The target was a bacterial protein of the M23 metallopeptidase family, whose best-known members cut peptide bonds in the bacterial cell wall; the chain used here may be only one domain of a larger protein.

Target sequence: MQGKVVTAFRAPDNGKPNDGIDIEVPAGTSVKAAEGGTVIYAGGGLAEFGNTVLIRHDNGLVTVYGHADALKVERNQRVNKGDVIATAGKSGKTSTPKVHFEVRKNSVPVDPSKYLQ

The binder was a nanobody, a single antibody domain that reaches its target mostly through loops. The changes described below all fell in its third and longest loop, CDR3, and residues in both chains are numbered straight along the sequence shown.

Starting nanobody: QVQLQESGGGLVAAGGSLRLSCAASGNTSSIDVMGWYRQAPGKERELVASITRSGSTNYADSVKGRFTISRDNAKNTVYLAMASLKPEDTAVYYCAALDDTGGEFDDYRFFPFRYWGQGTQVTVSS

Predicted complex (target, then binder):
């Protein structure tokens, strides 16, 4: 993941702890899958995060990629680590271009830094 | 902003029963899915049960037939009735909630719960 983390895991964000990290990047920057998996959600129904991709991986892991401008994948699509899945944007509740990135284990947010290798 | 407060935990003998409650406060009109997770010492937090506003329920296999989730939408409260408790049910139990997503999420195993309570301890003695 390329870019500067501007909001850390569990830092206050909109009156609640951040469930992931926010990474400042130019709008239009390619957003790439952190690991291989299956897209289980690609849409705009999460108002805070805007256009969002969720990818299911092994061992109950899910990665979340929010604030996208365009989505490049759809539900049920298989992806490999490093595949472009979206472009970064300002969708949802953000004033600056960035990627909201979460890792969830069995739906529970965990520190993403362990998974950004 | 939504706050969740669990209650009803405690110490109980094996074979006994407890009823957990979780009251939601704040901007609760947007909440669709509520659920219960648990975390035993040294283990990962796991889903126990979930319920949608419309009443659709899901349960972990380990608790089916023993636990019942229910919901009082007027009180913004979810309940977990736990019967036939086993020492293996010993854990901190956490309430969780997710806002309405416009129906785009229909797989309960991957609900991205946004709000979490602080947890209530359940201890089942042998």
């Amino acid at each position: 993941m390329q870019g500067k983390v501007v909001t850390a895991f569990r830092a206050p964000d909109n009156g609640k702890p951040n469930d992931g990290i926010d990474i400042e990047v130019p709008a239009g920057t390619s957003v790439k899958a952190a690991e291989g998996g299956t897209v289980i959600y690609a849409g705009g129904g999460l108002a805070e995060f805007g256009n969002t991709v969720l990818i299911r991986h092994d061992n109950g892991l899910v990665t979340v990629y929010g604030h996208a401008d365009a989505l490049k994948v759809e539900r049920n699509q298989r992806v490999n680590k490093g595949d472009v899945i979206a472009t970064a944007g300002k969708s949802g509740k953000t004033s600056t271009p960035k990627v909201h990135f979460e890792v969830r284990k069995n739906s529970v947010p965990v520190d993403p830094s362990k998974y950004l290798q | 902003q939504v706050q969740l407060q669990e209650s009803g935990g405690g110490l109980v003998a094996a074979g006994g029963s407890l009823r957990l409650s979780c009251a939601a406060s704040g901007n609760t009109s947007s909440i669709d899915v509520m659920g219960w997770y648990r975390q035993a010492p040294g283990k990962e937090r796991e889903l126990v049960a979930s319920i949608t506003r419309s009443g659709s329920t899901n349960y972990a296999d380990s608790v089916k037939g023993r636990f019942t989730i229910s919901r009082d939408n007027a009180k913004n409260t979810v309940y977990l009735a736990m019967a036939s408790l086993k020492p293996e049910d010993t854990a901190v139990y956490y309430c969780a909630a997710l806002d309405d997503t416009g129906g785009e999420f229909d797989d309960y195993r991957f609900f991205p719960f946004r709000y979490w309570g602080q947890g209530t301890q359940v201890t089942v003695s042998s």

The site on the target was mixed in character. Strand residues I40, Y41, L54 and V62 offered an apolar surface, and the loop residues L46 and F49 added more of the same. Around them lay positive charges, K16, R56, R75, R104 and K105, with the acidic residues D19 and E48 close by. A further loop, running through S107, V108 and P109, offered backbone and small side chains. In the starting design, the binder's F105 and F110 covered the apolar strands, R114 sat among the charges, and several CDR3 residues hydrogen-bonded to S107 through their backbone. Framework residues Y37, R45 and W116 rested on the S107 to P109 loop.

Each effect on binding given here is a computed judgement, based on how a structure prediction model rated the interface, and the structures are predicted as well; nothing was measured. Every design was compared with the best design so far, and its swaps were kept only if it took that place.

The first design carried two swaps, D100N and R114G. Together they gave a predicted loss, so neither was kept. The binder's D100 had only grazed G45 on the target. R114 had done much more: it paired with the acidic D19 and E48 and lay against F49, though it also sat near the like charges of K16 and R104. With glycine there, the model settled on no reliable interface. Losing the whole arginine side chain probably mattered, but the pair was never split.

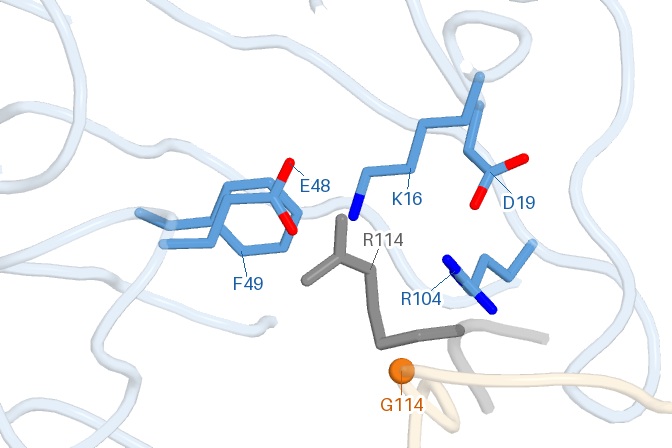
Close-up of the R114G swap, with the old side chain in gray, the new one in orange and target residues K16, D19, E48, F49 and R104 in blue. Only one of the repeated predictions is pictured each time, with dashes for its possible hydrogen bonds; the text follows the consensus of the predictions, so the two can differ.

Next came F113E on its own, again in the starting design. It was predicted to be damaging, and the starting design stood. The binder's F113 had made a backbone hydrogen bond to the target's R104. A glutamate might look like a good partner for that arginine, yet the model no longer placed the binder with any certainty. One inference is that opposite charge did not make up for the lost aromatic ring.

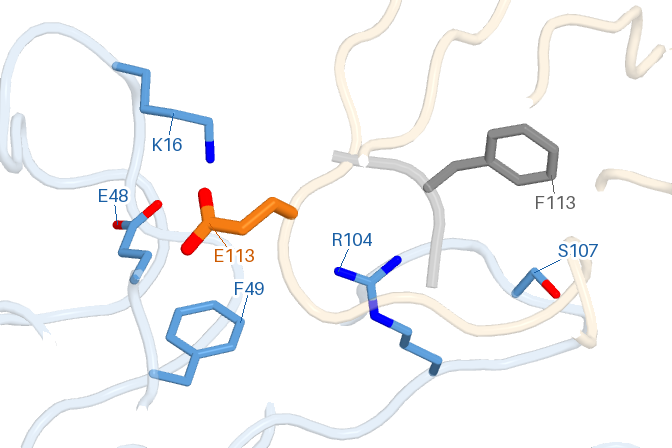
Close-up of the F113E swap, the variant laid onto the earlier design's pose, with target residues K16, E48, F49, R104 and S107.

The same position was then given a different residue, F113Y. This swap brought a predicted gain, and Y113 was carried forward. The backbone hydrogen bond to R104 stayed, and the tyrosine side chain now also rested on the target's S107. Tyrosine keeps the aromatic ring and adds a polar hydroxyl, which plausibly suits a spot between an arginine and a serine.

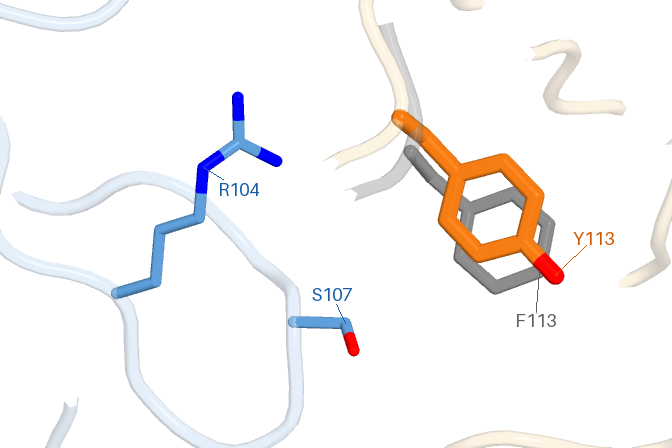
Close-up of the F113Y swap, with target residues R104 and S107.

With Y113 in place, D106Q was tried alone. It was predicted to be tolerated, with binding about the same, so D106 stayed. The aspartate had formed a salt bridge with the target's R75; the uncharged glutamine held no lasting contact. Since losing an ion pair made no clear difference, that pair was probably contributing little.

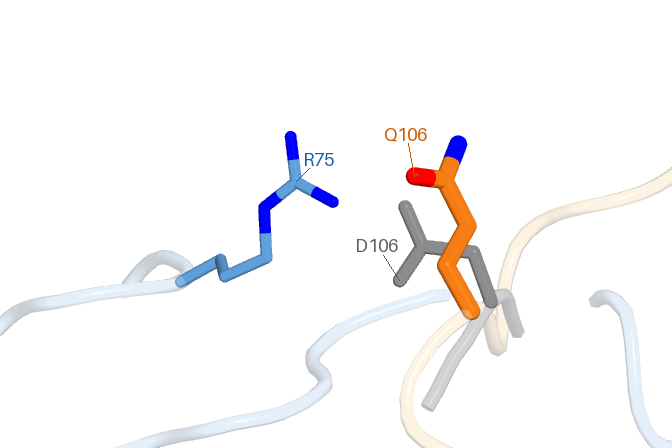
Close-up of the D106Q swap, with target residue R75.

F105L, also a single swap, was likewise predicted to be tolerated, neither better nor worse, and F105 was retained. The phenylalanine had covered the target's Y41 and L54, while the leucine covered I40 and Y41. One apolar side chain took over from another on an apolar surface, which would fit the lack of change.

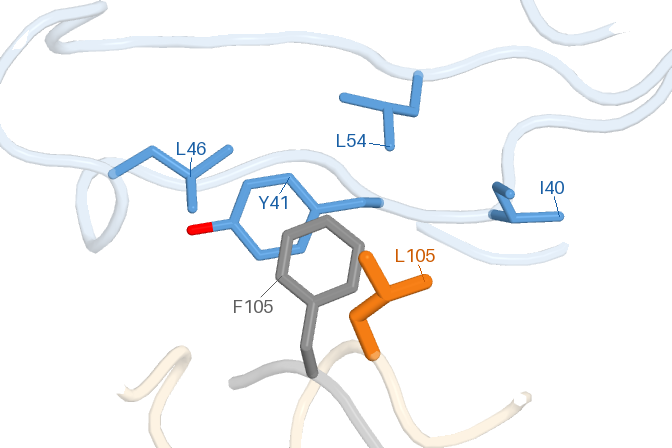
Close-up of the F105L swap, with target residues I40, Y41, L46 and L54.

The next design paired D100E with Y113L. The predicted loss was large, and both swaps were dropped. D100 had done little more than brush G45, whereas Y113 had its backbone bond to R104 and its side chain on S107. In the new design neither contact could be placed reliably. Leucine is apolar and has no ring, so it may have been a poor stand-in for tyrosine here, but D100E could have shared in the damage.

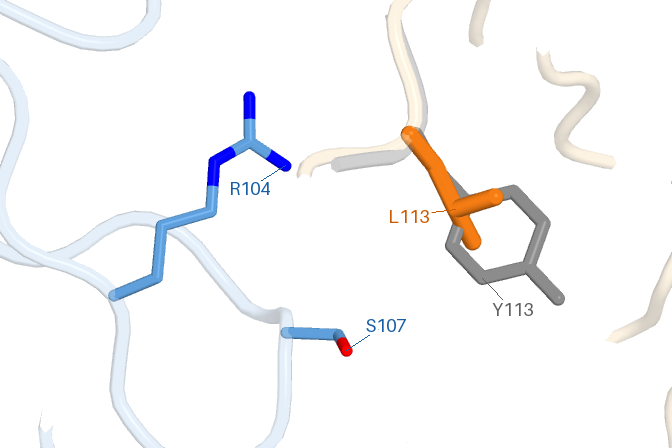
Close-up of the Y113L swap, with target residues R104 and S107.

F105L then returned, this time together with P112K. The result was predicted to be severely damaging, and the best design so far was unchanged. The binder's P112 had rested on the target's L46 and R104. F105L had been neutral by itself in this same background, so the added P112K looks responsible, either directly or through the combination. A positively charged lysine beside apolar L46 and positively charged R104 would be an unwelcome neighbor.

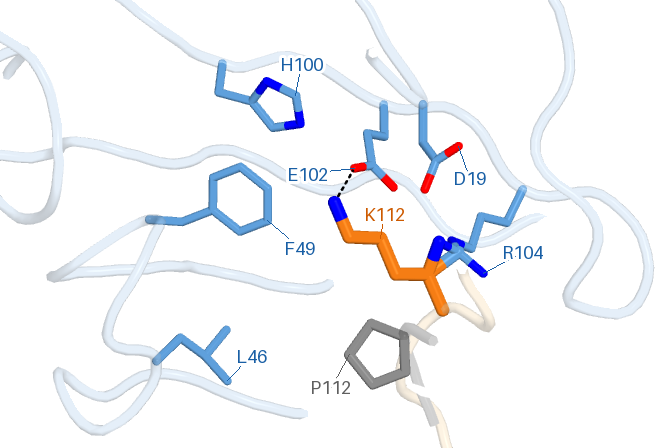
Close-up of the P112K swap, with target residues D19, L46, F49, H100, E102 and R104.

E104N and R114A were tested together, and the outcome was a large predicted loss, so E104 and R114 stayed. E104 had hydrogen-bonded to the target's Y41 and lain against it. R114 had paired with E48 and covered F49, while sitting near the like charge of K16. Both new side chains are shorter and uncharged, and probably could not keep up these contacts. Which swap hurt more cannot be told.

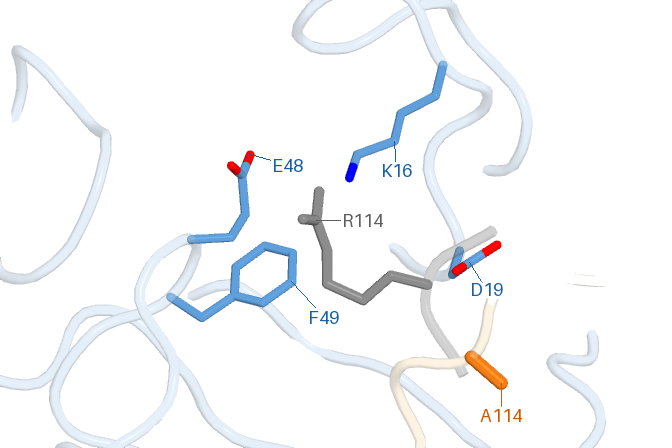
Close-up of the R114A swap, with target residues K16, D19, E48 and F49.

F110A was combined with R114E. This too was predicted to be strongly damaging, and neither swap survived. F110 had filled an area formed by the target's I40, R56 and V62, with a backbone hydrogen bond to S107 as well. Alanine is far too small to cover that area. At 114, the swap turned a positive charge that had paired with E48 into a negative one, which E48 would be expected to repel. Either change might account for the loss.

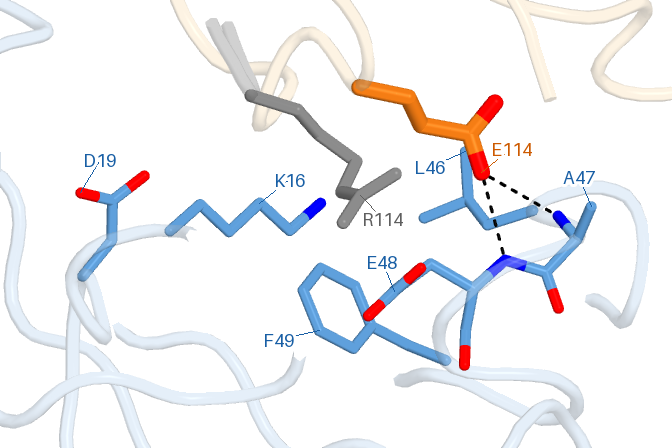
Close-up of the R114E swap, with target residues K16, D19, L46, A47, E48 and F49.

The following design joined D100A to F111V. The pair was predicted to be advantageous, and A100 and V111 both entered the best design so far. A100 lightly touched G45 and L46, where D100 had touched only G45. V111 kept the backbone hydrogen bond to S107 that F111 had made. Elsewhere, the binder's L98 came to rest on L46, and R114 gained a backbone hydrogen bond to K16. A small apolar residue may sit more easily near L46 than a charged one, but the contacts do not show how the gain divides between the two swaps.

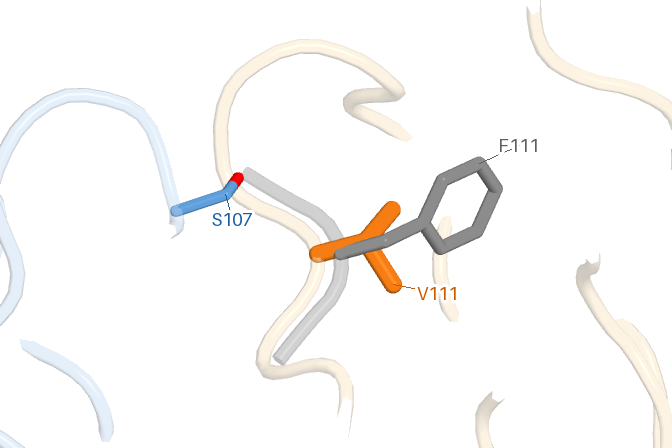
Close-up of the F111V swap, with target residue S107.

D99E and V111Q came next, as a pair. They produced a predicted loss, and D99 and V111 were kept. The contacts at these positions do not explain it: residue 99 still only skimmed L46, and residue 111 still made its backbone hydrogen bond to S107. All that can be said is that longer, more polar side chains brought no benefit here.

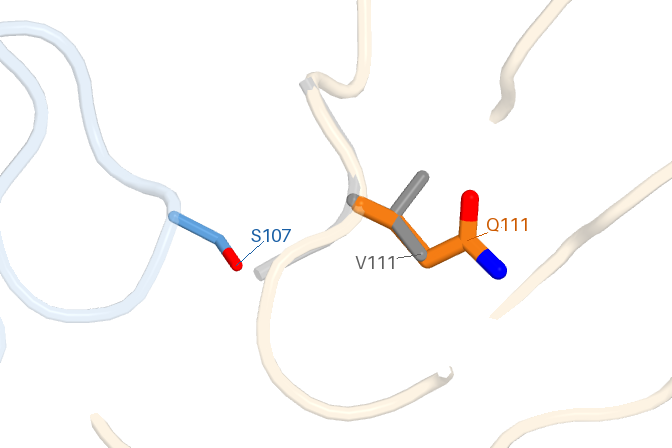
Close-up of the V111Q swap, with target residue S107.

In another double swap, F110Y was made with P112L. The predicted loss was large, and both original residues remained. F110 had lain among the target's I40, R56, G60 and V62, and P112 against L54 and R104. Tyrosine adds a polar hydroxyl where F110 had met mostly apolar neighbors, and leucine is bulkier than proline; either could have upset the fit. The design does not separate them.

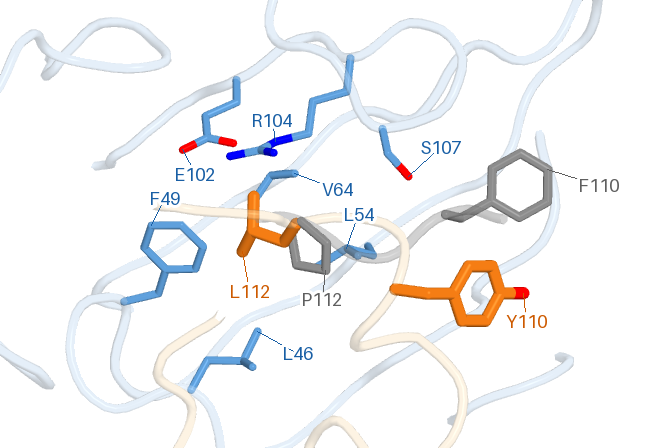
Close-up of the F110Y and P112L swaps, the variant laid onto the earlier design's pose, with target residues L46, F49, L54, V64, E102, R104 and S107.

P112E then tested position 112 alone. It was predicted to be highly damaging, and P112 stayed. The proline had touched the target's L54 and R104. Glutamate could in principle attract R104, yet the model lost its hold on the interface. Because lysine, of the opposite charge, had also appeared in a failing design, the likelier problem is a charged side chain next to apolar L54, not the sign of the charge.

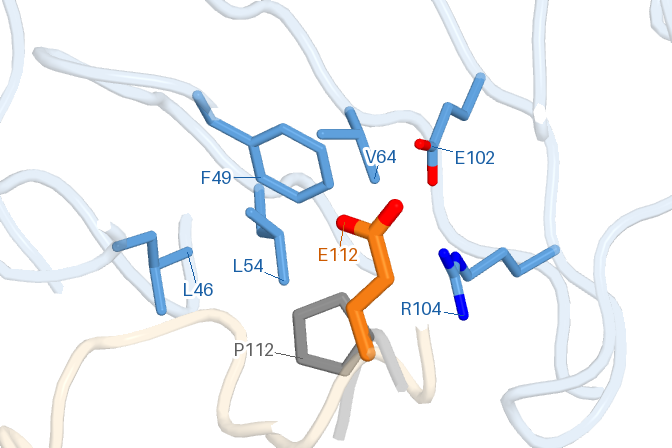
Close-up of the P112E swap, the variant laid onto the earlier design's pose, with target residues L46, F49, L54, V64, E102 and R104.

R109G was another single swap, and another large predicted loss; R109 was retained. The recorded contact of R109 was a backbone hydrogen bond to the target's S107. Glycine has a backbone too, so that contact alone does not explain the result. The arginine side chain seems to matter in some way the contacts do not reveal.

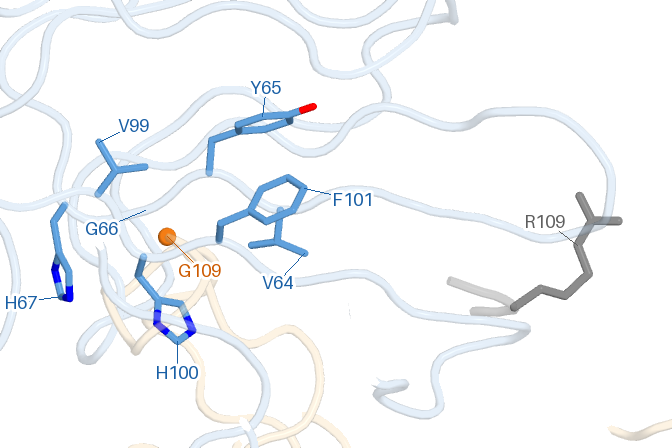
Close-up of the R109G swap, the variant laid onto the earlier design's pose, with target residues V64, Y65, G66, H67, V99, H100 and F101.

F105W and R114Q were introduced together. The predicted gain was large, and W105 and Q114 were both carried forward. F105 had lain on Y41 alone, while W105 covered Y41 and L54. R114 had paired with E48 and touched K16 and F49, despite its like charge near K16; Q114 gave up the ion pair and rested on L46 and F49. Y108 gained a backbone hydrogen bond to S107. There were costs too: L98 left L46, D106 lost its salt bridge with R75, P112 moved off R104, and the binder's R45 now sat near the like charge of R10. A larger aromatic on an apolar surface and one less positive charge near K16 both offer plausible reasons, but the credit cannot be divided.

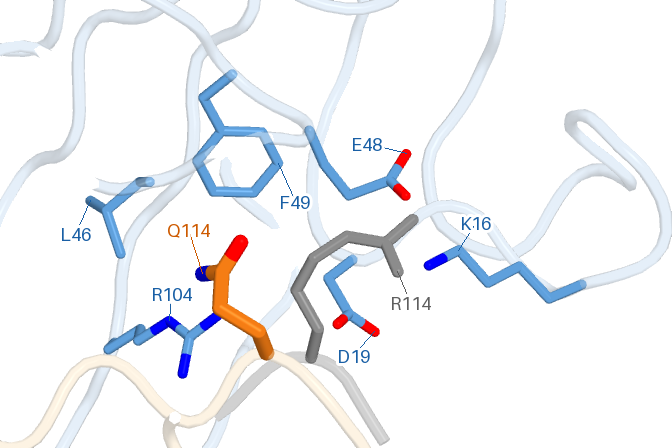
Close-up of the R114Q swap, with target residues K16, D19, L46, E48, F49 and R104.

Attention then moved to the start of the loop, with T101S and G102R. The pair gave a predicted loss and was set aside. T101 had only skimmed Y41 and G45, while S101 formed hydrogen bonds with the backbone of G45, one from its own backbone and one from its side chain. R102 found no lasting partner. Meanwhile the backbone bonds from Y108, R109 and F110 to S107 disappeared. The new bonds at G45 probably did not repay those losses.

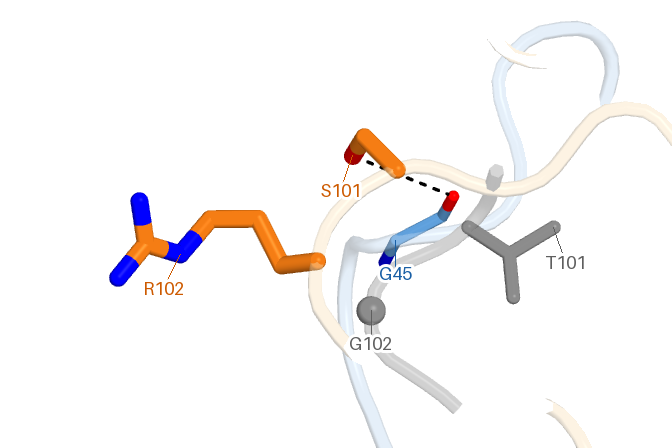
Close-up of the T101S and G102R swaps, the old binder laid onto the new pose, with target residue G45.

L98Q was made together with T101D. This was predicted to be strongly damaging, and L98 and T101 stayed. Both original residues had made only light contact, L98 with L46 and T101 with Y41 and G45. Putting a polar side chain near L46 and a negative charge near Y41 may have suited this partly apolar edge badly, though such light contacts hardly account for so large an effect.

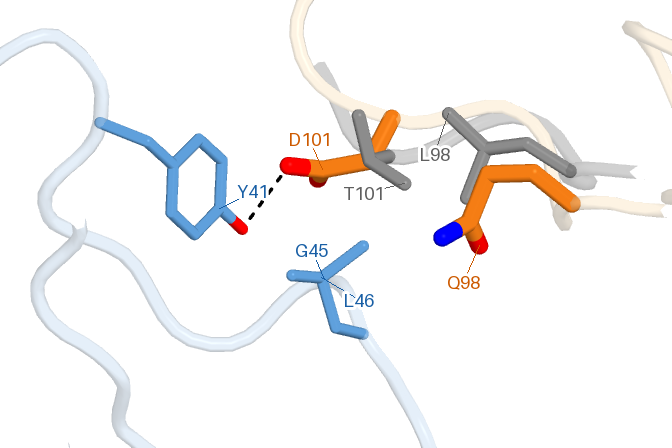
Close-up of the T101D and L98Q swaps, with target residues Y41, G45 and L46.

V111R and Q114R were the last pair. They brought a large predicted loss, and V111 and Q114 were kept. V111 had made its backbone hydrogen bond to S107, and Q114 had rested on L46 and F49. Two extra positive charges near a surface already rich in them, with K16, R104 and K105 nearby, would be expected to meet repulsion. Arginine at 114 had been part of earlier best designs, so V111R or the combination may carry much of the blame.

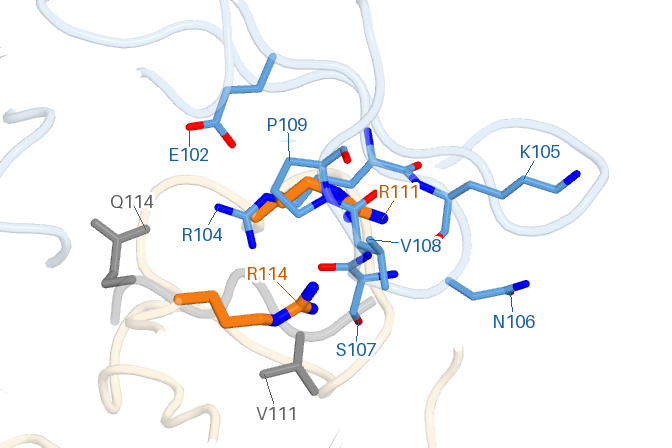
Close-up of the Q114R and V111R swaps, the variant laid onto the earlier design's pose, with target residues E102, R104, K105, N106, S107, V108 and P109.

The overall best was therefore the design that had brought in W105 and Q114. It also carried Y113, A100 and V111, and was predicted to bind far better than the starting nanobody.

Best design overall: QVQLQESGGGLVAAGGSLRLSCAASGNTSSIDVMGWYRQAPGKERELVASITRSGSTNYADSVKGRFTISRDNAKNTVYLAMASLKPEDTAVYYCAALDATGGEWDDYRFVPYQYWGQGTQVTVSS

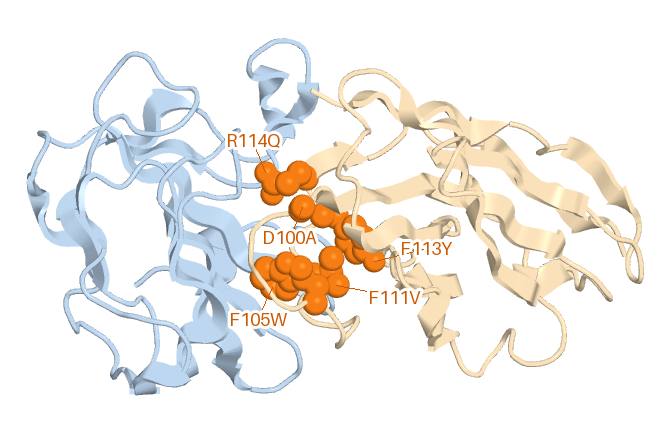
The whole final complex, with the target in pale blue, the binder in pale orange and the side chains that differ from the start shown as orange spheres.

What did this target want from a binder? First, the predictions favored apolar side chains over the strand surface. F110 covered I40, R56 and V62, and both designs that replaced it fared far worse, though each also carried a second swap. Position 105 was more forgiving: leucine was tolerated, and tryptophan, reaching Y41 and L54, belonged to the design with the largest gain.

Second, they favored an aromatic at 113, beside R104 and S107. Tyrosine was a gain by itself and glutamate a loss by itself; leucine also failed, but in company. At 112, proline was the safe choice. Glutamate alone was strongly damaging, lysine very probably so, and leucine remains uncertain because it came with F110Y.

Third, they favored keeping the run of backbone hydrogen bonds from Y108, R109, F110 and V111 to S107. R109 should stay, since glycine alone was heavily penalized. At 111, valine was part of a gain, whereas glutamine and arginine appeared only in losing pairs, so a modest apolar residue is the better bet.

Position 114 called for balance between the charges of K16 and E48 and the apolar L46 and F49. Neutral, polar glutamine did best, while glycine, alanine, glutamate and a return to arginine all sat in losing designs. Every one of those swaps had a partner, so this lesson is tentative.

Finally, the predictions gave little reason to chase every ion pair: D106 could lose its link to R75 at no clear cost. They advised more caution about placing new charges against L46 and L54, or adding positive ones near K16, R104 and K105. The framework residues Y37, R45 and W116 kept touching the V108 and P109 end of the site throughout the best designs, but they were never varied, so their importance remains untested.